User: I have a nanobody designed against an antitoxin from Betaproteobacteria. How does the starting design sit on it?

Target sequence: MKFSTDELMPFFEVRTGLSKHLDDVQAGEEIVITRHGKPVGALVSAEQLYRYRELERLITELTALLNATTTAVKPDNAQKSLLALTSEADTLLTKTRGSKP

Starting nanobody: QVQLVESGGGLVQPGGSLRLSCAASGFSISNYLMNWYRQVPGQGLEWVTSILPYGTTHYADSVKGRFTVSRDNPKSTVSLQMNSLKPEDTGVYYCMAQYVWRPELKHWGQGTQVTVSS

Computed backbone of the complex, before any changes:
């Protein structure tokens, strides 16, 4: 996993301006904290952290569903599960939803 | 070290109920697809049900509506509630755990006998 240089911030700078950086993070930015030039942590909003955890859940369920279809789950039942999981992923991956496709 | 142990099998009359349990030791089932299979006399191994890591369930048509699978990830157990049992449900029931990220990694239990007879 690579980080853009715009996301990197030395720990000293994070500590000095923490309140401002938290405002930026609430506005949708992500900050990668470095020590001695190495990434060691990150600031993300609580909403984004929930979104990362939900994406991990969805990927796990999708992968398990694919595994199950190689063993005996019928295509019709798998299709319903797939549609539910992909609908959740669509919602999580889009910041705004306008009219339906 | 890694082990699945099934329990709860037995003899029951048609229309009766049994609850099977599958206990895992030496690993957590949290990232495993958990499955029940049965060996029916005179037939090969038959898939019965699967439960995904976060609880989605799938059933063979022959057991749908009569069997309910559940999992308890903190306890590393899976349960199979079998209701309205029929003589055709007689067989040895096996629990199988398949690791989601390496599907070739499978653990099988030793099986528990279920007999449905008058």
């Amino acid at each position: 996993m690579k980080f853009s240089t715009d996301e990197l911030m030395p720990f000293f700078e994070v500590r000095t301006g923490l309140s401002k950086h938290l405002d930026d993070v609430q506005a949708g930015e992500e900050i990668v904290i470095t020590r001695h030039g190495k990434p060691v942590g990150a600031l993300v909003s609580a909403e984004q952290l929930y979104r990362y955890r939900e994406l991990e859940r969805l990927i796990t369920e999708l992968t398990a569903l694919l595994n199950a279809t190689t063993t005996a789950v019928k295509p019709d039942n798998a299709q319903k599960s797939l549609l539910a999981l992909t609908s959740e992923a669509d919602t999580l991956l889009t910041k705004t939803r306008g009219s339906k496709p | 070290q890694v082990q699945l142990v099934e329990s709860g099998g037995g003899l029951v009359q048609p229309g009766g109920s049994l609850r099977l349990s599958c206990a895992a030791s030496g690993f957590s089932i949290s990232n495993y697809l958990m499955n029940w299979y049965r060996q029916v006399p005179g037939q090969g191994l038959e898939w019965v049900t699967s439960i995904l890591p976060y609880g989605t369930t799938h059933y063979a048509d022959s057991v749908k509506g009569r069997f309910t699978v559940s999992r308890d990830n903190p306890k590393s157990t899976v349960s199979l509630q079998m209701n309205s049992l029929k003589p055709e449900d007689t067989g040895v029931y096996y629990c199988m755990a398949q690791y989601v990220w390496r599907p070739e990694l499978k653990h099988w239990g030793q099986g528990t006998q279920v007999t449905v007879s008058s």

Expert: It lies along a mostly helical surface. Every statement here about binding comes from a predicted interface score, and the structures too are computed, not measured. Numbering is sequential along each chain, not by an antibody scheme.

The nanobody's CDR2 sets Leu52, Pro53 and Tyr54 against the target's helix between Arg57 and Leu65. Its Thr56 and the Tyr54 backbone hydrogen-bond to target Glu61, while His58 reaches target Val73, Asn77 and Ser81. In CDR3, Val100, Trp101 and Pro103 cover target residues from Ile59 to Asn67, and CDR1's Leu33 meets Asn67 and Ala68. From the framework, Trp47 rests on target Ala72 and Val73, and Asp61 forms a salt bridge with target Lys74.

User: What does Leu52Glu do in the nanobody's CDR2?

Expert: Its predicted effect is strongly negative. Leu52 lies against the target's Glu61, Ala64 and Leu65, whereas the variant cannot be placed reliably. A carboxylate is probably unwelcome beside two nonpolar side chains and another acid.

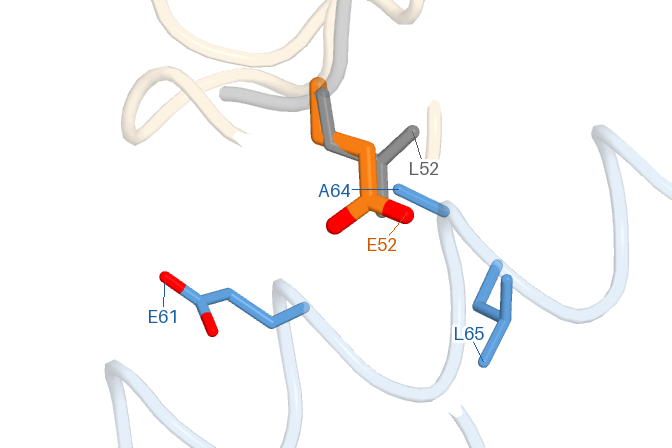
Leu52Glu with target Glu61, Ala64 and Leu65, showing the old side chain in gray, the new one in orange and target residues in blue. Only one of the repeated predictions is pictured each time, with dashes for its possible hydrogen bonds; the text goes by what most predictions agree on, which may be fewer bonds.

User: And Trp101Phe, in CDR3?

Expert: This variant is predicted to bind more weakly. Tryptophan spans the target's Ile59, Thr60 and Thr63, while phenylalanine keeps the threonines but loses Ile59. The larger ring system seems necessary to reach that hydrophobic side chain.

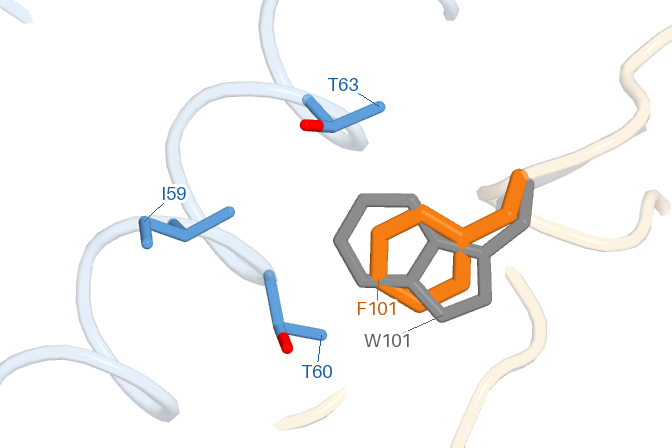
Trp101Phe beside target Ile59, Thr60 and Thr63.

User: How does Pro53Val fare in CDR2?

Expert: It is far inferior by the score. Proline nestles against target Thr60 and Ala64, and with valine no dependable binding arrangement emerges. Both are compact and nonpolar, so the difference may lie in proline's ring, which restricts the backbone.

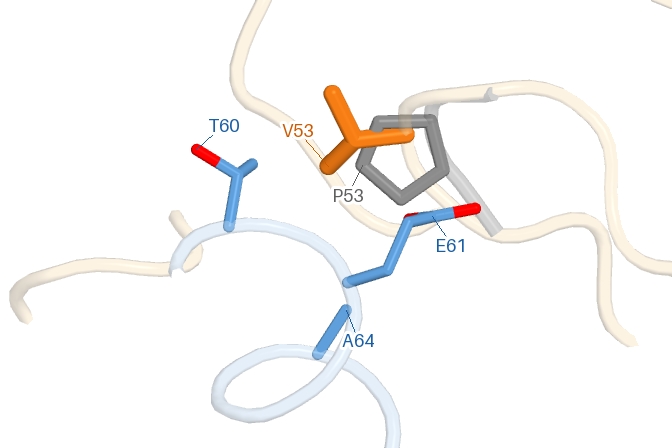
Pro53Val with target Thr60, Glu61 and Ala64.

User: What about an aromatic residue, with Leu52Phe?

Expert: The mutation is predicted to destabilize the complex. Phenylalanine retains leucine's contacts with target Glu61, Ala64 and Leu65 and adds Ala68, so contacts alone do not explain the loss. A broad, rigid ring may simply fit less comfortably.

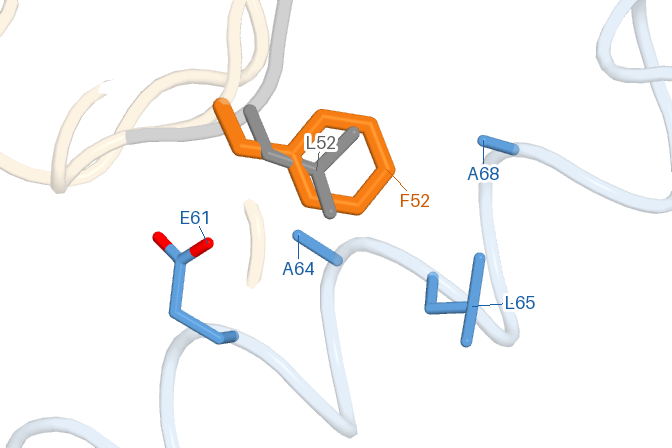
Leu52Phe against target Glu61, Ala64, Leu65 and Ala68.

User: And a positive charge there, Leu52Arg?

Expert: Binding is predicted to be much weaker, and the model finds no trustworthy placement. Arginine could in principle pair with target Glu61, but leucine also covers Ala64 and Leu65. With glutamate faring similarly, the site appears to disfavor either charge.

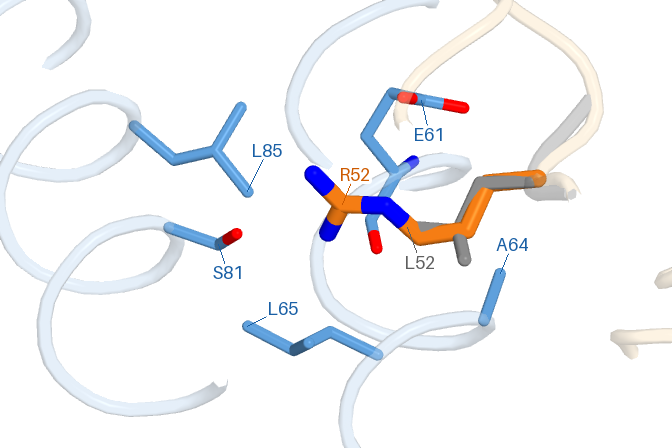
Leu52Arg laid onto the earlier design's pose, with target Glu61, Ala64, Leu65, Ser81 and Leu85.

User: What happens with Thr56Ile, further along CDR2?

Expert: It is predicted to bind more tightly, and becomes the working design. Threonine offers a hydrogen bond to target Glu61. Isoleucine bonds to Glu61 through its backbone and lays its side chain against Glu61, Ser81 and Leu85, while the nanobody's Gly55 gains a backbone bond to Glu61 too. The benefit probably comes from added nonpolar packing with the glutamate still well supplied with partners.

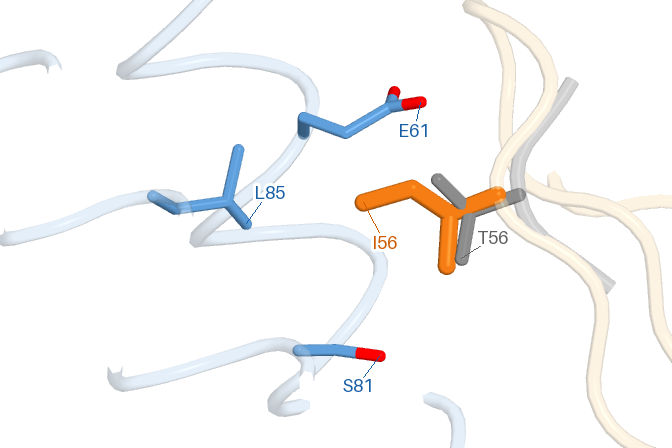
Thr56Ile with target Glu61, Ser81 and Leu85.

User: On that background, what does Leu52Gln do?

Expert: Predicted binding is essentially unchanged, so leucine stays. Glutamine still covers target Ala64 and Leu65 and hydrogen-bonds to the backbone of Glu61. Elsewhere, the bonds from nanobody Ile56 to Glu61 and from His58 to Ser81 disappear, perhaps offsetting that gain. Evidently a neutral polar side chain of about leucine's size can be accommodated.

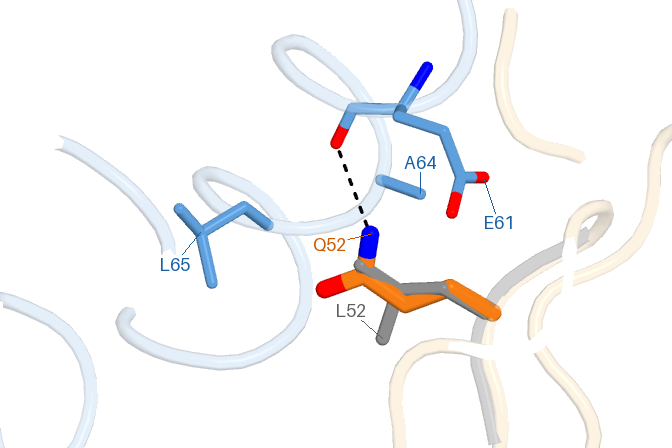
Leu52Gln beside target Glu61, Ala64 and Leu65.

User: How about Gly55Asp in the same loop?

Expert: The predicted effect is neutral, and glycine is kept. Both residues hydrogen-bond to target Glu61 through the backbone. The new side chain makes no contact of its own, which may be why an acid is tolerated here.

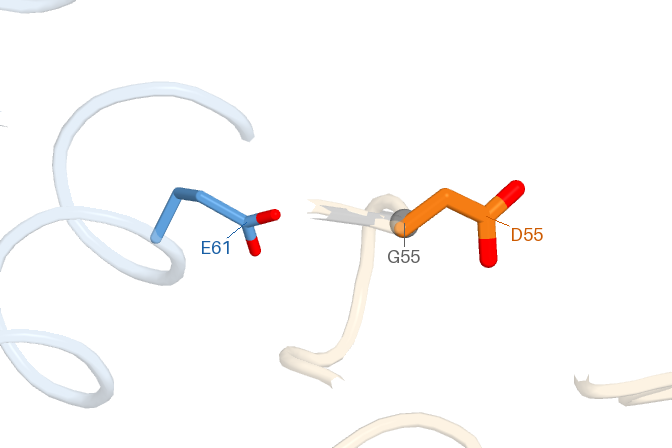
Gly55Asp with target Glu61.

User: What does swapping leucine for its isomer, Leu52Ile, give?

Expert: A variant that is far inferior by the score. Leucine's fit against target Glu61, Ala64 and Leu65 gives way to an uncertain placement. Isoleucine branches right next to the backbone, unlike leucine or glutamine, so shape seems to matter here more than hydrophobicity alone.

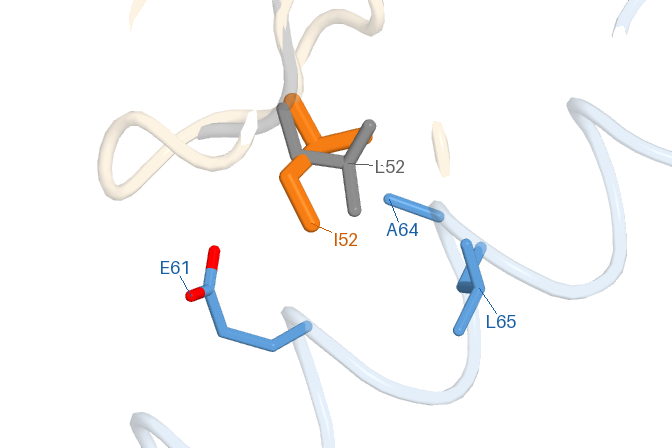
Leu52Ile with target Glu61, Ala64 and Leu65.

User: What is the result of Pro53Arg?

Expert: It is predicted to destabilize the complex severely. No credible pose replaces the one with proline against target Thr60 and Ala64. Arginine is long and charged, and like valine it lacks the ring that may hold CDR2 in shape.

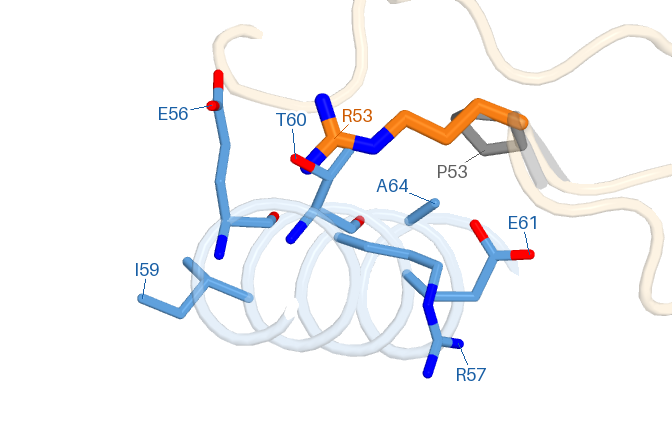
Pro53Arg laid onto the earlier design's pose, with target Glu56, Arg57, Ile59, Thr60, Glu61 and Ala64.

User: And something small, Pro53Ala?

Expert: The predicted effect is strongly negative, again without a reliable pose. Alanine is unlikely to crowd target Thr60 or Ala64, so excess bulk cannot account for all three substitutions. They more likely share the loss of proline's rigidity and close fit.

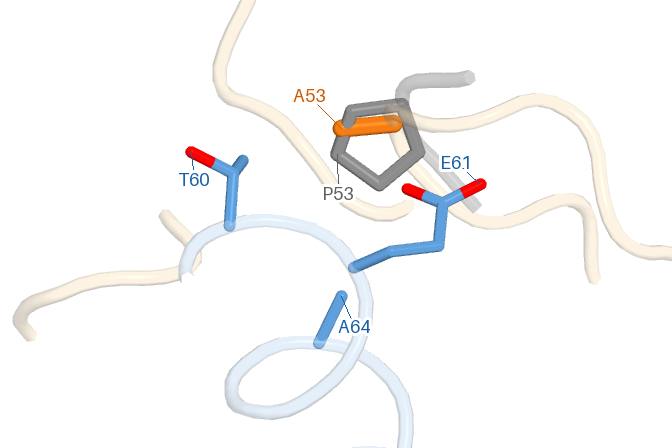
Pro53Ala laid onto the earlier design's pose, with target Thr60, Glu61 and Ala64.

User: How does Gly55Lys compare with the working design?

Expert: It is about level by the score and is not adopted. Lysine preserves glycine's backbone bond to target Glu61 without forming a salt bridge. Since opposite charges give the same result, this position appears to contribute through its main chain.

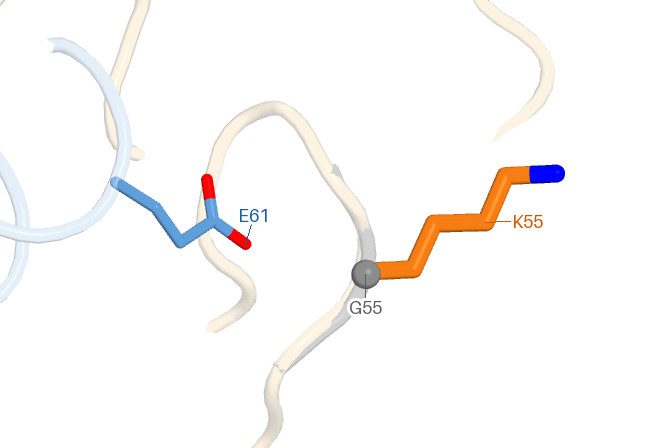
Gly55Lys with target Glu61.

User: Over in CDR3, what does Tyr99Thr do?

Expert: It is predicted to weaken binding. Either residue only grazes target Asn67, so direct contact explains little. The backbone bond from nanobody Ile56 to target Glu61 is lost, which suggests an indirect shift in how the loops sit.

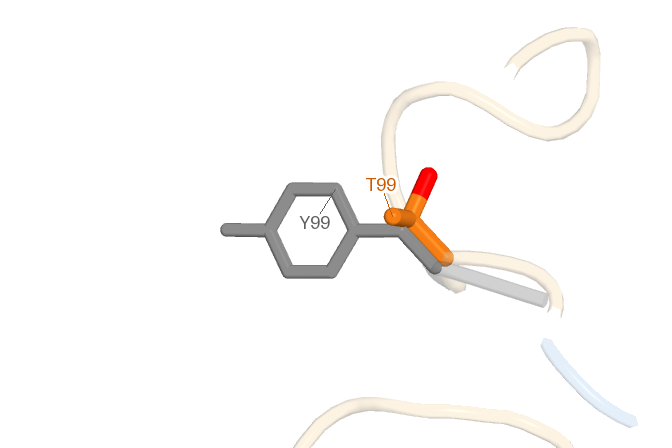
Tyr99Thr, with no target residue close enough to be drawn.

User: What about His58Lys in CDR2?

Expert: This one is inferior by the score. Lysine keeps histidine's contact with target Val73 and its hydrogen bond to Ser81, and adds a bond to the Asn77 backbone. The extra bond does not translate into a gain, possibly because a flexible, charged chain is costly to confine by a partly nonpolar surface.

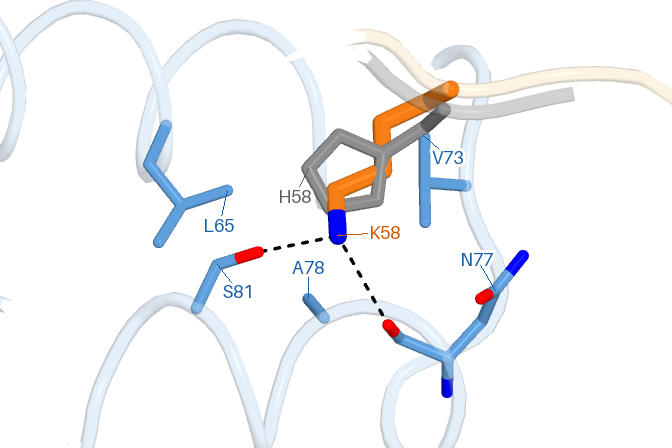
His58Lys among target Leu65, Val73, Asn77, Ala78 and Ser81.

User: And Tyr54Lys, in the same loop?

Expert: It is predicted to bind far more weakly, with no well-defined pose. Tyrosine lies across target Arg57, Thr60 and Glu61, and its backbone bonds to Glu61. Lysine lacks that flat surface and could also be repelled by Arg57.

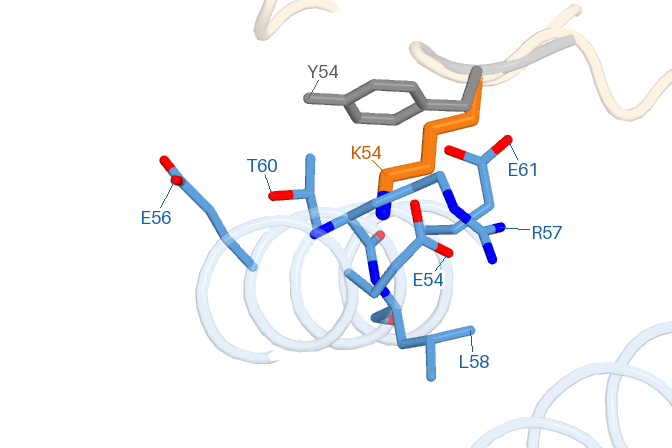
Tyr54Lys laid onto the earlier design's pose, with target Glu54, Glu56, Arg57, Leu58, Thr60 and Glu61.

User: What does the uncharged Tyr54Asn do?

Expert: The complex is predicted to be greatly destabilized, and the placement is again uncertain. Asparagine has no charge for target Arg57 to repel, so the likelier common cause is losing the aromatic ring that covers Arg57, Thr60 and Glu61.

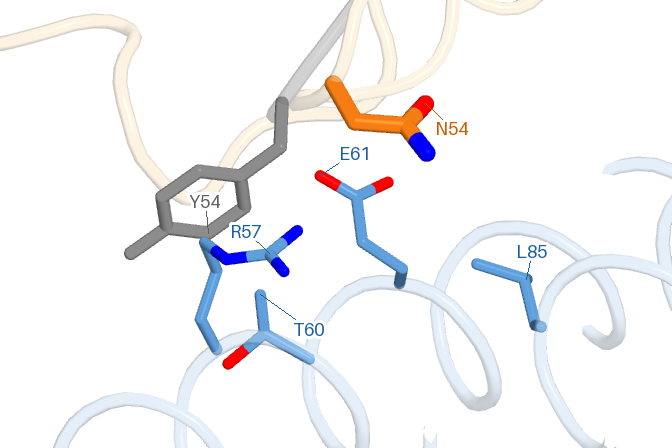
Tyr54Asn with target Arg57, Thr60, Glu61 and Leu85.

User: How does His58Phe turn out?

Expert: It is predicted to stabilize the complex, and joins Thr56Ile in the working design. Phenylalanine gives up histidine's hydrogen bond to target Ser81, keeps Val73, and adds Leu65 and Ala78. Taken with the lysine result, this suggests that the patch rewards nonpolar packing more than hydrogen bonds.

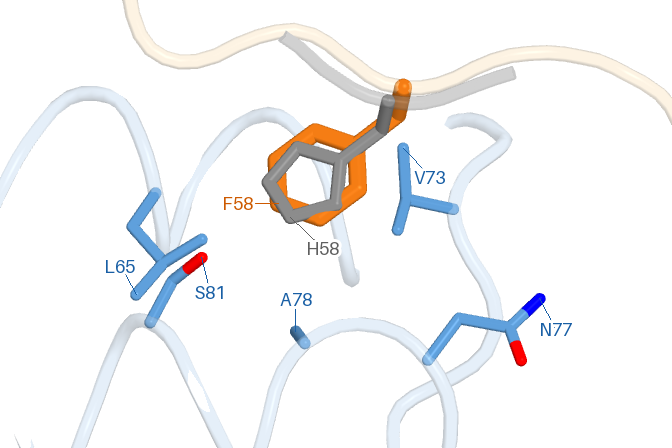
His58Phe among target Leu65, Val73, Asn77, Ala78 and Ser81.

User: With that in place, what does Tyr99Asp do?

Expert: Predicted binding hardly moves, so tyrosine remains. Aspartate, like tyrosine, only brushes target Asn67, and nanobody Pro103 loses its contact with that residue. The contacts do not clearly explain why aspartate is tolerated when threonine is not, and the two are made on different backgrounds.

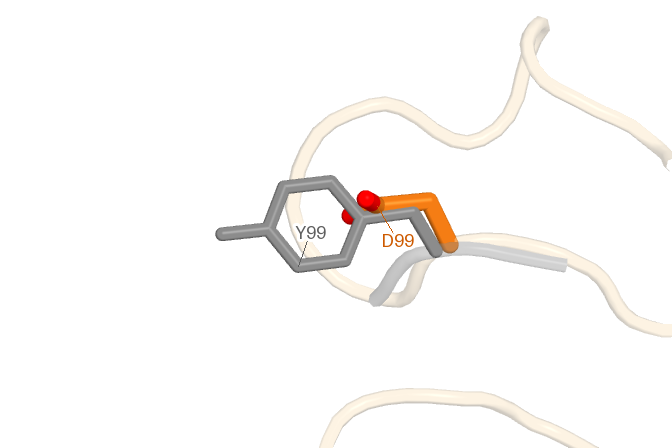
Tyr99Asp, shown without target residues because none is close enough.

User: Which design comes out best overall?

Expert: The one carrying Thr56Ile/His58Phe. It is far superior to the start by the score, although its predicted interface is only moderately confident and real binding is unknown. The starting salt bridge from nanobody Asp61 to target Lys74 is absent from this model.

Final nanobody: QVQLVESGGGLVQPGGSLRLSCAASGFSISNYLMNWYRQVPGQGLEWVTSILPYGITFYADSVKGRFTVSRDNPKSTVSLQMNSLKPEDTGVYYCMAQYVWRPELKHWGQGTQVTVSS

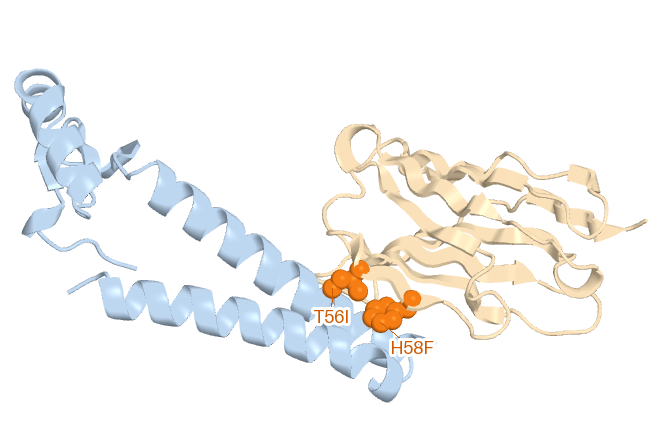
The whole final complex, with the target in pale blue, the nanobody in pale orange and the side chains that differ from the start as orange spheres.

User: So what does this target want from a binder?

Expert: The predictions favor a closely fitted CDR2 along the target's helix from Arg57 to Leu65, with backbone hydrogen bonds from nanobody positions 54 to 56 converging on target Glu61. Position 52 suits leucine, with glutamine about equal. Position 53 calls for proline, and 54 for tyrosine's broad ring.

Beside that core, they favor hydrophobic side chains: isoleucine at 56 reaching target Leu85, and phenylalanine at 58 against target Leu65, Val73 and Ala78. In CDR3, tryptophan at 101 is preferred, apparently for its reach to target Ile59. Position 55 accepts either charge, and 99 offers no predicted gain from the residues tried. Nanobody Leu33, Trp47, Val100 and Pro103 also make contacts, but their preferences are untested.

The predictions disfavor charge, an aromatic ring or branching next to the backbone at 52, replacing Pro53 or Tyr54, a smaller ring at 101, lysine at 58 and threonine at 99. An added contact or hydrogen bond is not enough on its own: the side chain's shape and polarity also have to suit the surface it meets.